Designing an antibody Fv against a Rhodospirillales cyclase

Target cyclase: MWTGDEADRPPLDIDARWIRVTEVRSPFVLFEFTIGDPDLTVELIMPYPAFEEFRRVQHAIVDISPEAAAPLRALAARTPAAVAM

Starting heavy and light chains, each numbered sequentially: VH: DVQLQESGPSLVKPSQTLSLTCSVTGDPFRSPLLSWIRKFPGNRLEYMGYVLFGKATIYNPSLKSRISITRDTSKNQYYLDLNSVTTEDTATYYCANYDFDYWGQGTLVTVSA VL: DIVLTQSPATLSVTPGNSVSLSCRASQSISNKLHWYQQKSHESPRLLIKYASTLESGIPSRFRGRGRGTRFRLSINSVETEDFGMYFCQQRTQYPLTFGGGTKLEIK

Folding the sequences together gives this model.
């Protein structure tokens, strides 16, 4: 989430896809996914390989909460880049 | 690839509920958001609403008291219900993804006594 | 709601000639305007995203331009397969809205 004043937010782009990683419960990533309007937001949970595929297919901009940053890096390091084709 | 197909009755009587199904096949990661659109006999297109993963919805305010869009995740089907229809709801109904690069074939629904 | 006004409502053209279709928005929508073609008994087909970006597989005789409130779709050397309805759509705010359409027909 943007931490500045509302006046500092970029204009709404209803075509933008956003991921906010909120928690890691290995091997799962917990995140919010938004398309455009903040009201079109859902909470999702995926194993790391599925999360990475979803992020790539959606071309999503990723924001990682401070609490999730180190656990996510650790999970990514333990999870080989090779996923089911 | 994602494929979309609408199904449901072609004739509905006034005051009844119009119920349609959109069946989705293919990669769910490519189309997490499903939209319903309709085209009236005069070629006017109207966006009806969206549903994201069956969980979050945005409806056209002009329809918000009458419309419901839901999902059955086990069948990968999306449902449109439009209550209290009149002859003005006669249209071809389409489902499409959010980017509108995948559309169903459309289904004509006539509202007539 | 953002109103999109397309003109003309009907445009008659002999194949081989060039045409230009107009779409005007009731308020600025930047470049967030898409164009669709719909032929008889078909679903709409996306032609152009963001006023000027040609969708993959669309012939280069189609060209879009404009920004703000005034937009045009041009077809250089119209072919018989191009006849049908053309719609503009804004994507700056909900609800997404469409223009009333321009029918392109053979003269």
């Amino acid at each position: 989430m943007w931490t500045g004043d509302e006046a500092d937010r970029p204009p709404l782009d209803i075509d933008a896809r956003w991921i906010r990683v909120t928690e890691v419960r290995s091997p799962f990533v917990l995140f919010e996914f938004t398309i455009g309007d903040p009201d079109l937001t859902v909470e999702l949970i995926m194993p790391y390989p599925a999360f990475e595929e979803f992020r790539r297919v959606q071309h999503a901009i990723v924001d990682i909460s401070p609490e999730a940053a180190a656990p996510l890096r650790a999970l990514a390091a333990r999870t080989p880049a090779a996923v089911a084709m | 690839d994602v494929q979309l197909q609408e199904s449901g009755p072609s004739l509905v009587k006034p005051s009844q509920t119009l119920s349609l199904t959109c069946s989705v096949t293919g990669d769910p990661f490519r189309s997490p958001l499903l939209s319903w659109i309709r085209k009236f006999p005069g070629n006017r297109l109207e966006y009806m609403g969206y549903v994201l993963f069956g969980k979050a919805t945005i409806y056209n305010p002009s329809l918000k008291s009458r419309i419901s869009i839901t999902r059955d995740t086990s069948k990968n089907q999306y449902y449109l219900d439009l209550n209290s229809v009149t002859t003005e709801d006669t249209a071809t109904y389409y489902c499409a993804n959010y980017d509108f690069d995948y559309w169903g074939q459309g289904t004509l629904v006539t509202v007539s006594a | 709601d953002i109103v999109l006004t397309q003109s003309p409502a009907t445009l008659s053209v002999t194949p081989g000639n060039s045409v230009s279709l107009s779409c005007r928005a009731s308020q600025s929508i930047s470049n967030k305007l898409h164009w669709y073609q719909q032929k008889s008994h078909e679903s709409p087909r996306l032609l152009i995203k963001y006023a000027s970006t040609l969708e993959s597989g669309i012939p280069s005789r189609f060209r879009g331009r404009g920004r703000g409130t005034r937009f045009r779709l041009s077809i250089n050397s119209v072919e018989t397969e191009d006849f049908g309805m053309y719609f503009c759509q804004q994507r700056t705010q909900y609800p997404l809205t469409f223009g009333g359409g321009t029918k392109l027909e053979i003269k």

All structures and outcomes here are a model's predictions and have not been measured.

The first design combined heavy L33F, heavy L52T and light Y50R. Heavy L33 had touched target I35, heavy L52 had rested against target F33, I35 and L40 through V42, and light Y50 had hydrogen-bonded to target D15. Binding was predicted to be greatly impaired, and the start remained the working design. No reliable pose emerged, though polar threonine may have suited that largely hydrophobic patch poorly.

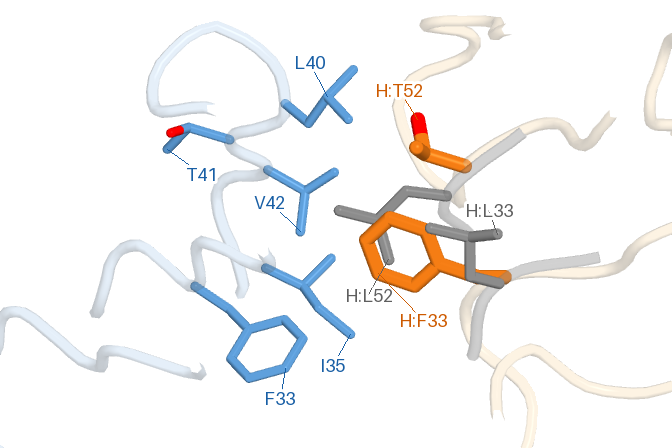
Heavy L52T and L33F near target F33, I35 and V42, with old side chains gray, new ones orange and target residues blue. Here and below, any dashes link polar atoms that lie close in one sampled model; a bond that most other predictions lack is treated as absent in the text.

Next came heavy P32T and T57R, where proline had contacted target Q58 and threonine had grazed target L40. Predicted binding was about the same, and neither change was kept. Heavy T32 met target F54 and hydrogen-bonded to Q58, but heavy R57 remained peripheral.

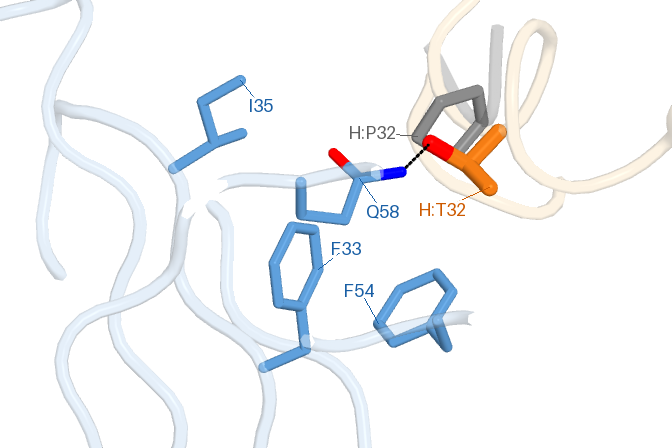
Heavy P32T near target F54 and Q58.

Heavy L52F and Y98K were tried with light Y94F. Besides the leucine's patch, these involved heavy Y98, which lay against target I14 and I35 and hydrogen-bonded to the I14 backbone, and light Y94, which touched target I14 and D37. The set was predicted to impair binding severely and was dropped. Without a dependable pose, the cause stayed uncertain.

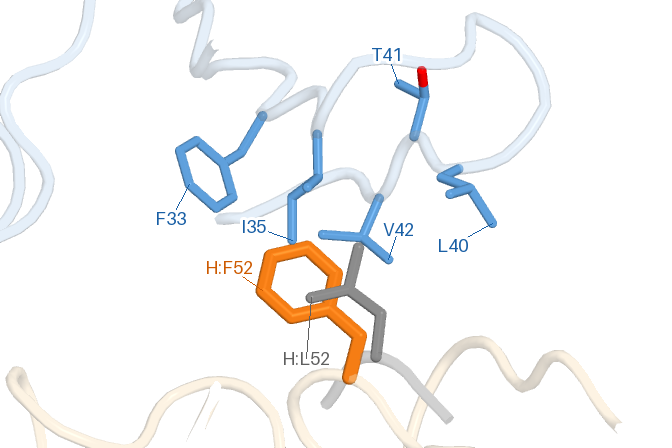
Heavy L52F near target F33, I35 and V42.

Heavy K55R and light Y94L replaced residues touching target V42 and target I14 and D37, respectively. Predicted binding hardly moved, so the working design stood. The arginine added a hydrogen bond to the target E43 backbone, perhaps offset by reduced light-chain contact with I14.

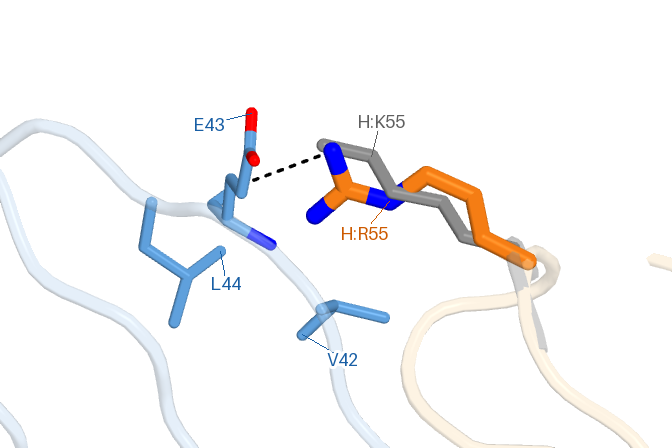
Heavy K55R beside target V42, E43 and L44.

Another design joined heavy L52E and Y98W with light R91Q and Y94R. Alongside the contacts already described, light R91 had touched target I14 and formed a salt bridge with D15. These changes were predicted to impair binding greatly and were discarded. The pose was unresolved, but placing charges against hydrophobic residues and removing a salt bridge were plausible costs.

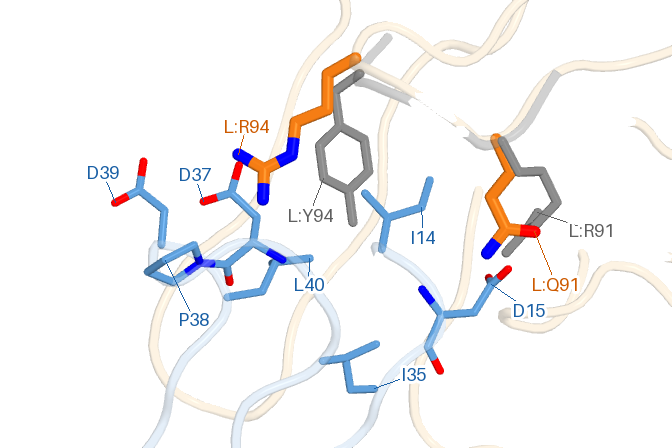
Light Y94R and R91Q, overlaid on the earlier pose, near target I14, D15 and D37.

Heavy P32V, L33I and I58K altered residues that had contacted target Q58, I35, and the D37/L40 pair, respectively. Together they were predicted to improve binding and became the working design. The valine met target F54, the isoleucine retained I35, and the lysine formed a salt bridge with D37 while still touching L40. Lysine's hydrocarbon stem and charged tip likely suited this mixed surface, although its contribution was not isolated.

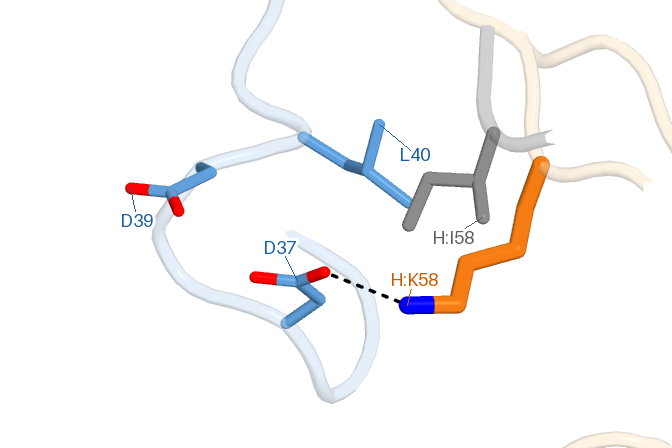
Heavy I58K beside target D37, D39 and L40.

Heavy F29L and D99Y followed, with light K32M. Heavy F29 had nestled among target M46, A50, E53, F54 and V57. Heavy D99 had paired with target R17 while sitting near like-charged D15, and light K32 had paired with target D13. A large impairment of binding was predicted, and the set was left behind. The leucine lost target M46 and A50, and both salt bridges disappeared. The tyrosine's new hydrogen bonds to target R17 and the D15 backbone apparently could not compensate.

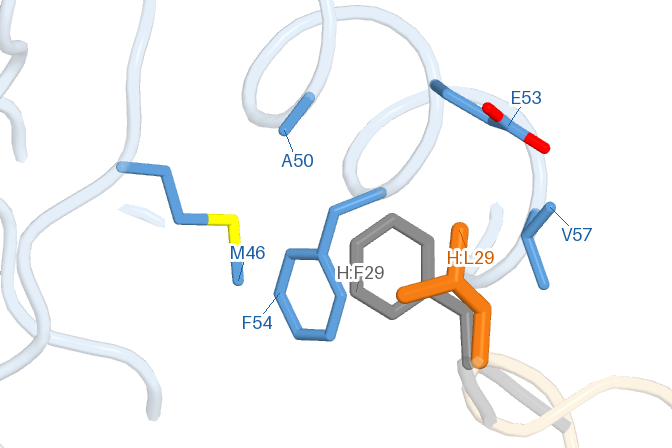
Heavy F29L among target M46, A50, E53, F54 and V57.

The next design made heavy R30S, F53H and K55R, plus light R91K. The old residues had engaged target V57, L44/F54, V42/E43 and D15, respectively. Binding was predicted to be essentially unchanged, and nothing was carried forward. Light K91 retained the bridge to target D15 and gained I14, but approached like-charged R17. Heavy H53 exchanged target F54 for V42, and heavy K58 lost its salt bridge. Gains and losses may have balanced.

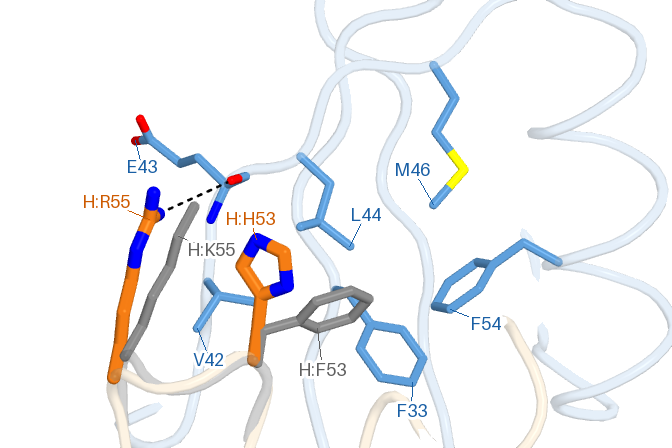
Heavy F53H and K55R near target V42, L44 and F54.

Heavy Y50H and K55R were then paired with light K32R and Y94L, at positions contacting target L40, V42/E43, D13 and I14, respectively. This combination was predicted to improve binding and became the working design. Those contacts survived, and light R32 now bridged target D15 as well as D13. Arginine's broad charged group may have helped, since heavy K55R and light Y94L together had earlier made little difference, but heavy Y50H could also have contributed.

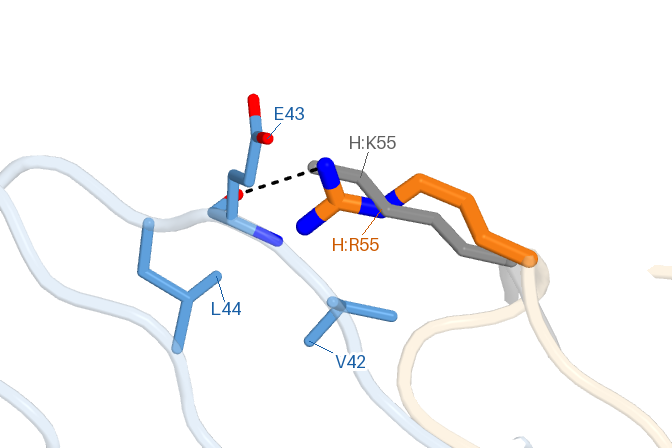
Heavy K55R alongside target V42, E43 and L44.

Heavy F29L returned with heavy G54N and F100E, two positions without lasting target contacts. The design was predicted to impair binding and was set aside. The leucine again fell short of target M46 and A50, a possible cause, though the other changes could have acted indirectly.

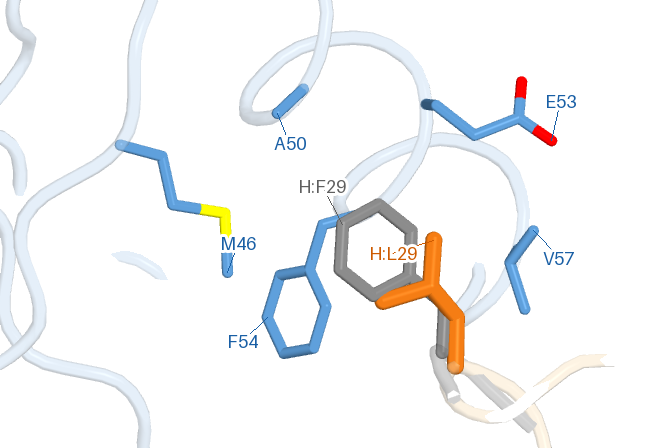
Heavy F29L near target M46, A50 and F54.

Heavy L52F and Y98E, with light R91Y, altered the contacts to the target's F33 patch, I14 backbone and D15, respectively. Binding was predicted to be sharply impaired, and none was retained. Heavy F52 gained target T34 but lost L40, heavy E98 hydrogen-bonded to target Q58 instead, and light Y91 touched D15 without a salt bridge. Light R32 also lost its bridge to D15, so that acid was probably left poorly compensated.

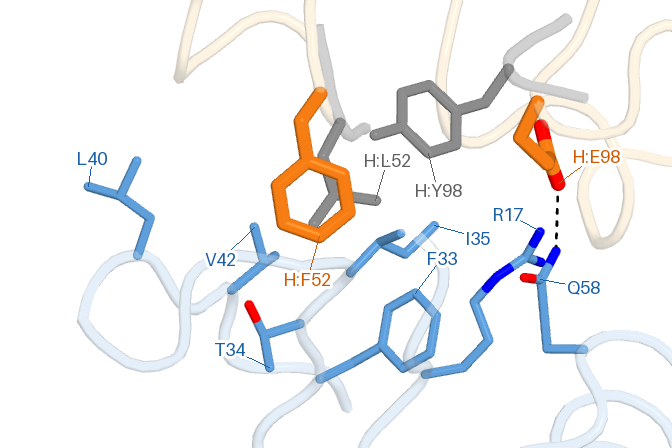
Heavy L52F and Y98E near target F33, I35 and Q58.

Heavy F29I and Y98F came with light L96T. The phenylalanine had reached target M46 and A50, the tyrosine had bonded to the target I14 backbone, and the leucine had skimmed I14. Predicted binding was impaired, so the working design stayed. Heavy I29 lost target M46, A50 and E53, while heavy F98, lacking a hydroxyl, touched I14 and I35 without the hydrogen bond. Either loss could have mattered, as could reduced light-chain bonding to target D15.

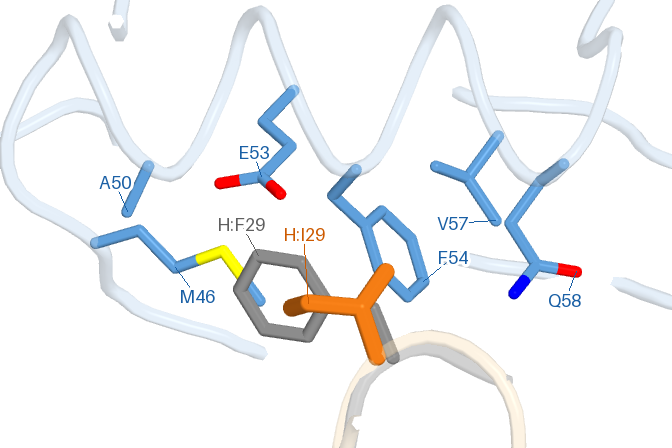
Heavy F29I near target M46, A50, E53 and F54.

Heavy V32P, F53W and R55V were combined with light L94Y, replacing residues at target F54, V42/L44/F54, V42/E43 and I14, respectively. They were predicted to impair binding and were not adopted. The tryptophan and tyrosine preserved their contacts, while the proline shifted to target F33 and Q58. The valine could not hydrogen-bond to the target E43 backbone, which may explain part of the decline.

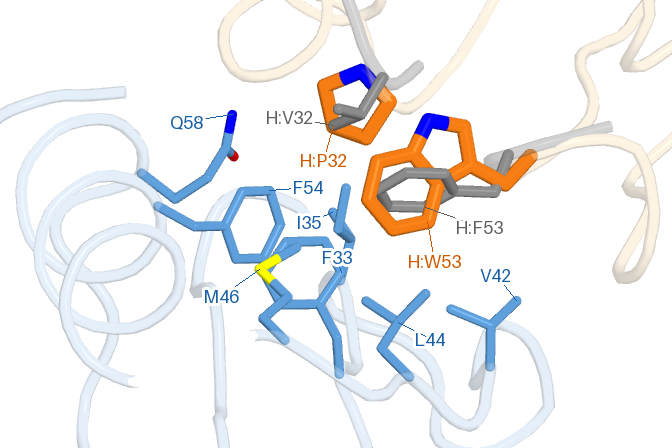
Heavy F53W and V32P near target F33, L44, F54 and Q58.

Heavy T57R and light T92Y replaced threonines that had only brushed target L40 and target L12 and I14, respectively. The pair was predicted to improve binding and became the working design. Light Y92 lay against target R9 and P10 and hydrogen-bonded to the D8 backbone. New salt bridges joined light R67 to target D8 and heavy K58 to target D39. Since heavy R57 stayed marginal, the tyrosine's longer reach seemed the likelier cause.

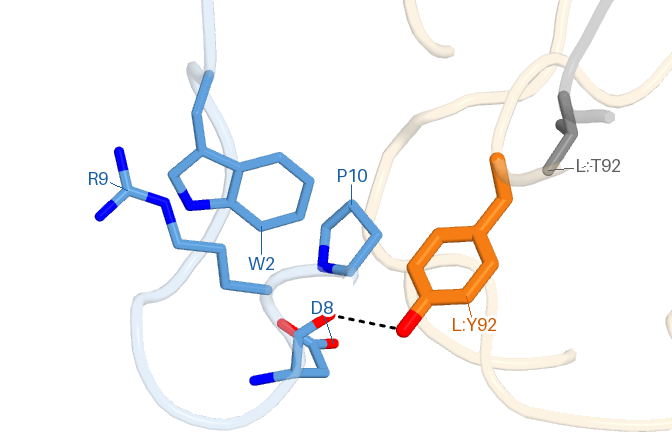
Light T92Y beside target D8, R9 and P10.

Heavy F29L, A56I and R57T were tried with light S30D. Heavy F29 had occupied its usual site, heavy A56 had touched target L40, and heavy R57 and light S30 had grazed target L40 and D8, respectively. The changes were predicted to impair binding and were dropped. Heavy I56 gained target V42, but heavy L29 lost M46, A50 and V57, and heavy K58 lost its bridge to D39, losses that probably outweighed the gain.

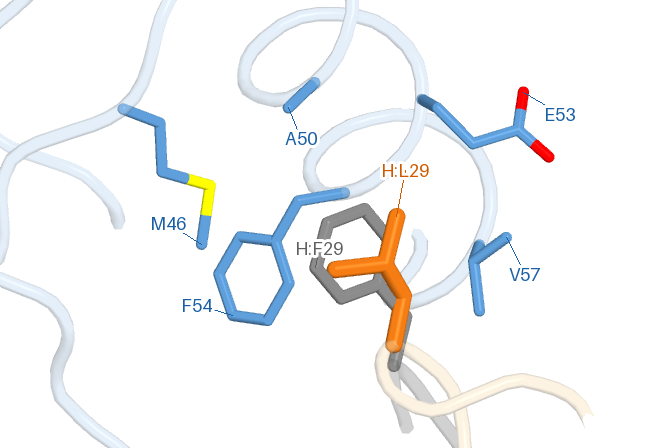
Heavy F29L near target M46, A50 and V57.

Heavy V32L and A56W were joined by light S30N. The valine had skimmed target F33, F54 and Q58, the alanine had touched L40, and the serine had brushed D8. Binding was predicted to be impaired, and the working design was retained. Heavy L32 met target F33 and F54, and heavy W56 reached T41. However, heavy L52 lost target F33 and V42, and heavy H50 lost L40, suggesting that the added bulk displaced neighbors.

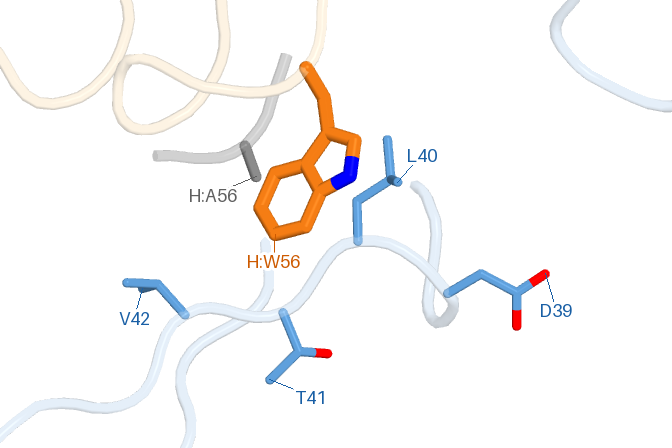
Heavy A56W beside target L40, T41 and V42.

The best design carried heavy P32V, L33I, Y50H, K55R, T57R and I58K, and light K32R, T92Y and Y94L. It was predicted to improve binding greatly over the start, with moderate confidence in the modelled interface.

Final sequences: VH: DVQLQESGPSLVKPSQTLSLTCSVTGDPFRSVILSWIRKFPGNRLEYMGHVLFGRARKYNPSLKSRISITRDTSKNQYYLDLNSVTTEDTATYYCANYDFDYWGQGTLVTVSA VL: DIVLTQSPATLSVTPGNSVSLSCRASQSISNRLHWYQQKSHESPRLLIKYASTLESGIPSRFRGRGRGTRFRLSINSVETEDFGMYFCQQRYQLPLTFGGGTKLEIK

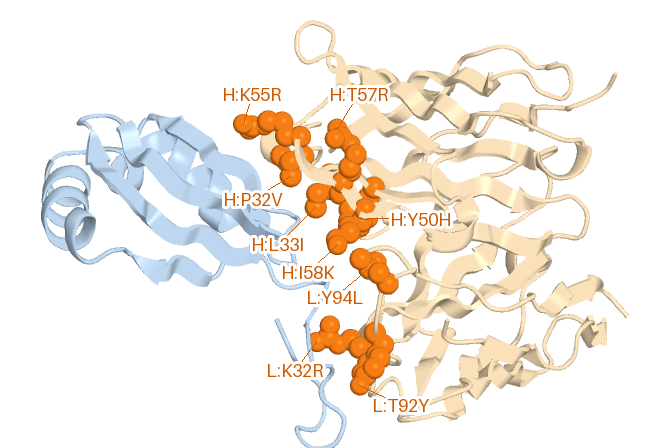
The final complex, with the target pale blue, the binder pale orange and changed side chains as orange spheres.

Overall, the predictions favored hydrophobic contacts flanked by complementary charges. On the heavy chain, that meant phenylalanine at 29 reaching target M46, A50 and F54, leucine at 52 on the target F33/I35/L40/V42 patch, and tyrosine at 98 bonding to the target I14 backbone. Positive side chains at heavy 58 and light 32 and 91 matched target D37/D39, D13 and D15, while heavy D99 matched target R17. Heavy R55 reached the target E43 backbone, and light Y92 extended the interface to target D8 through P10.

The predictions disfavored designs that shrank heavy F29, replaced heavy L52 or Y98, enlarged heavy A56, or removed the positive charge at light 32 or 91. Because changes always came in groups, these preferences for individual positions remained inferences.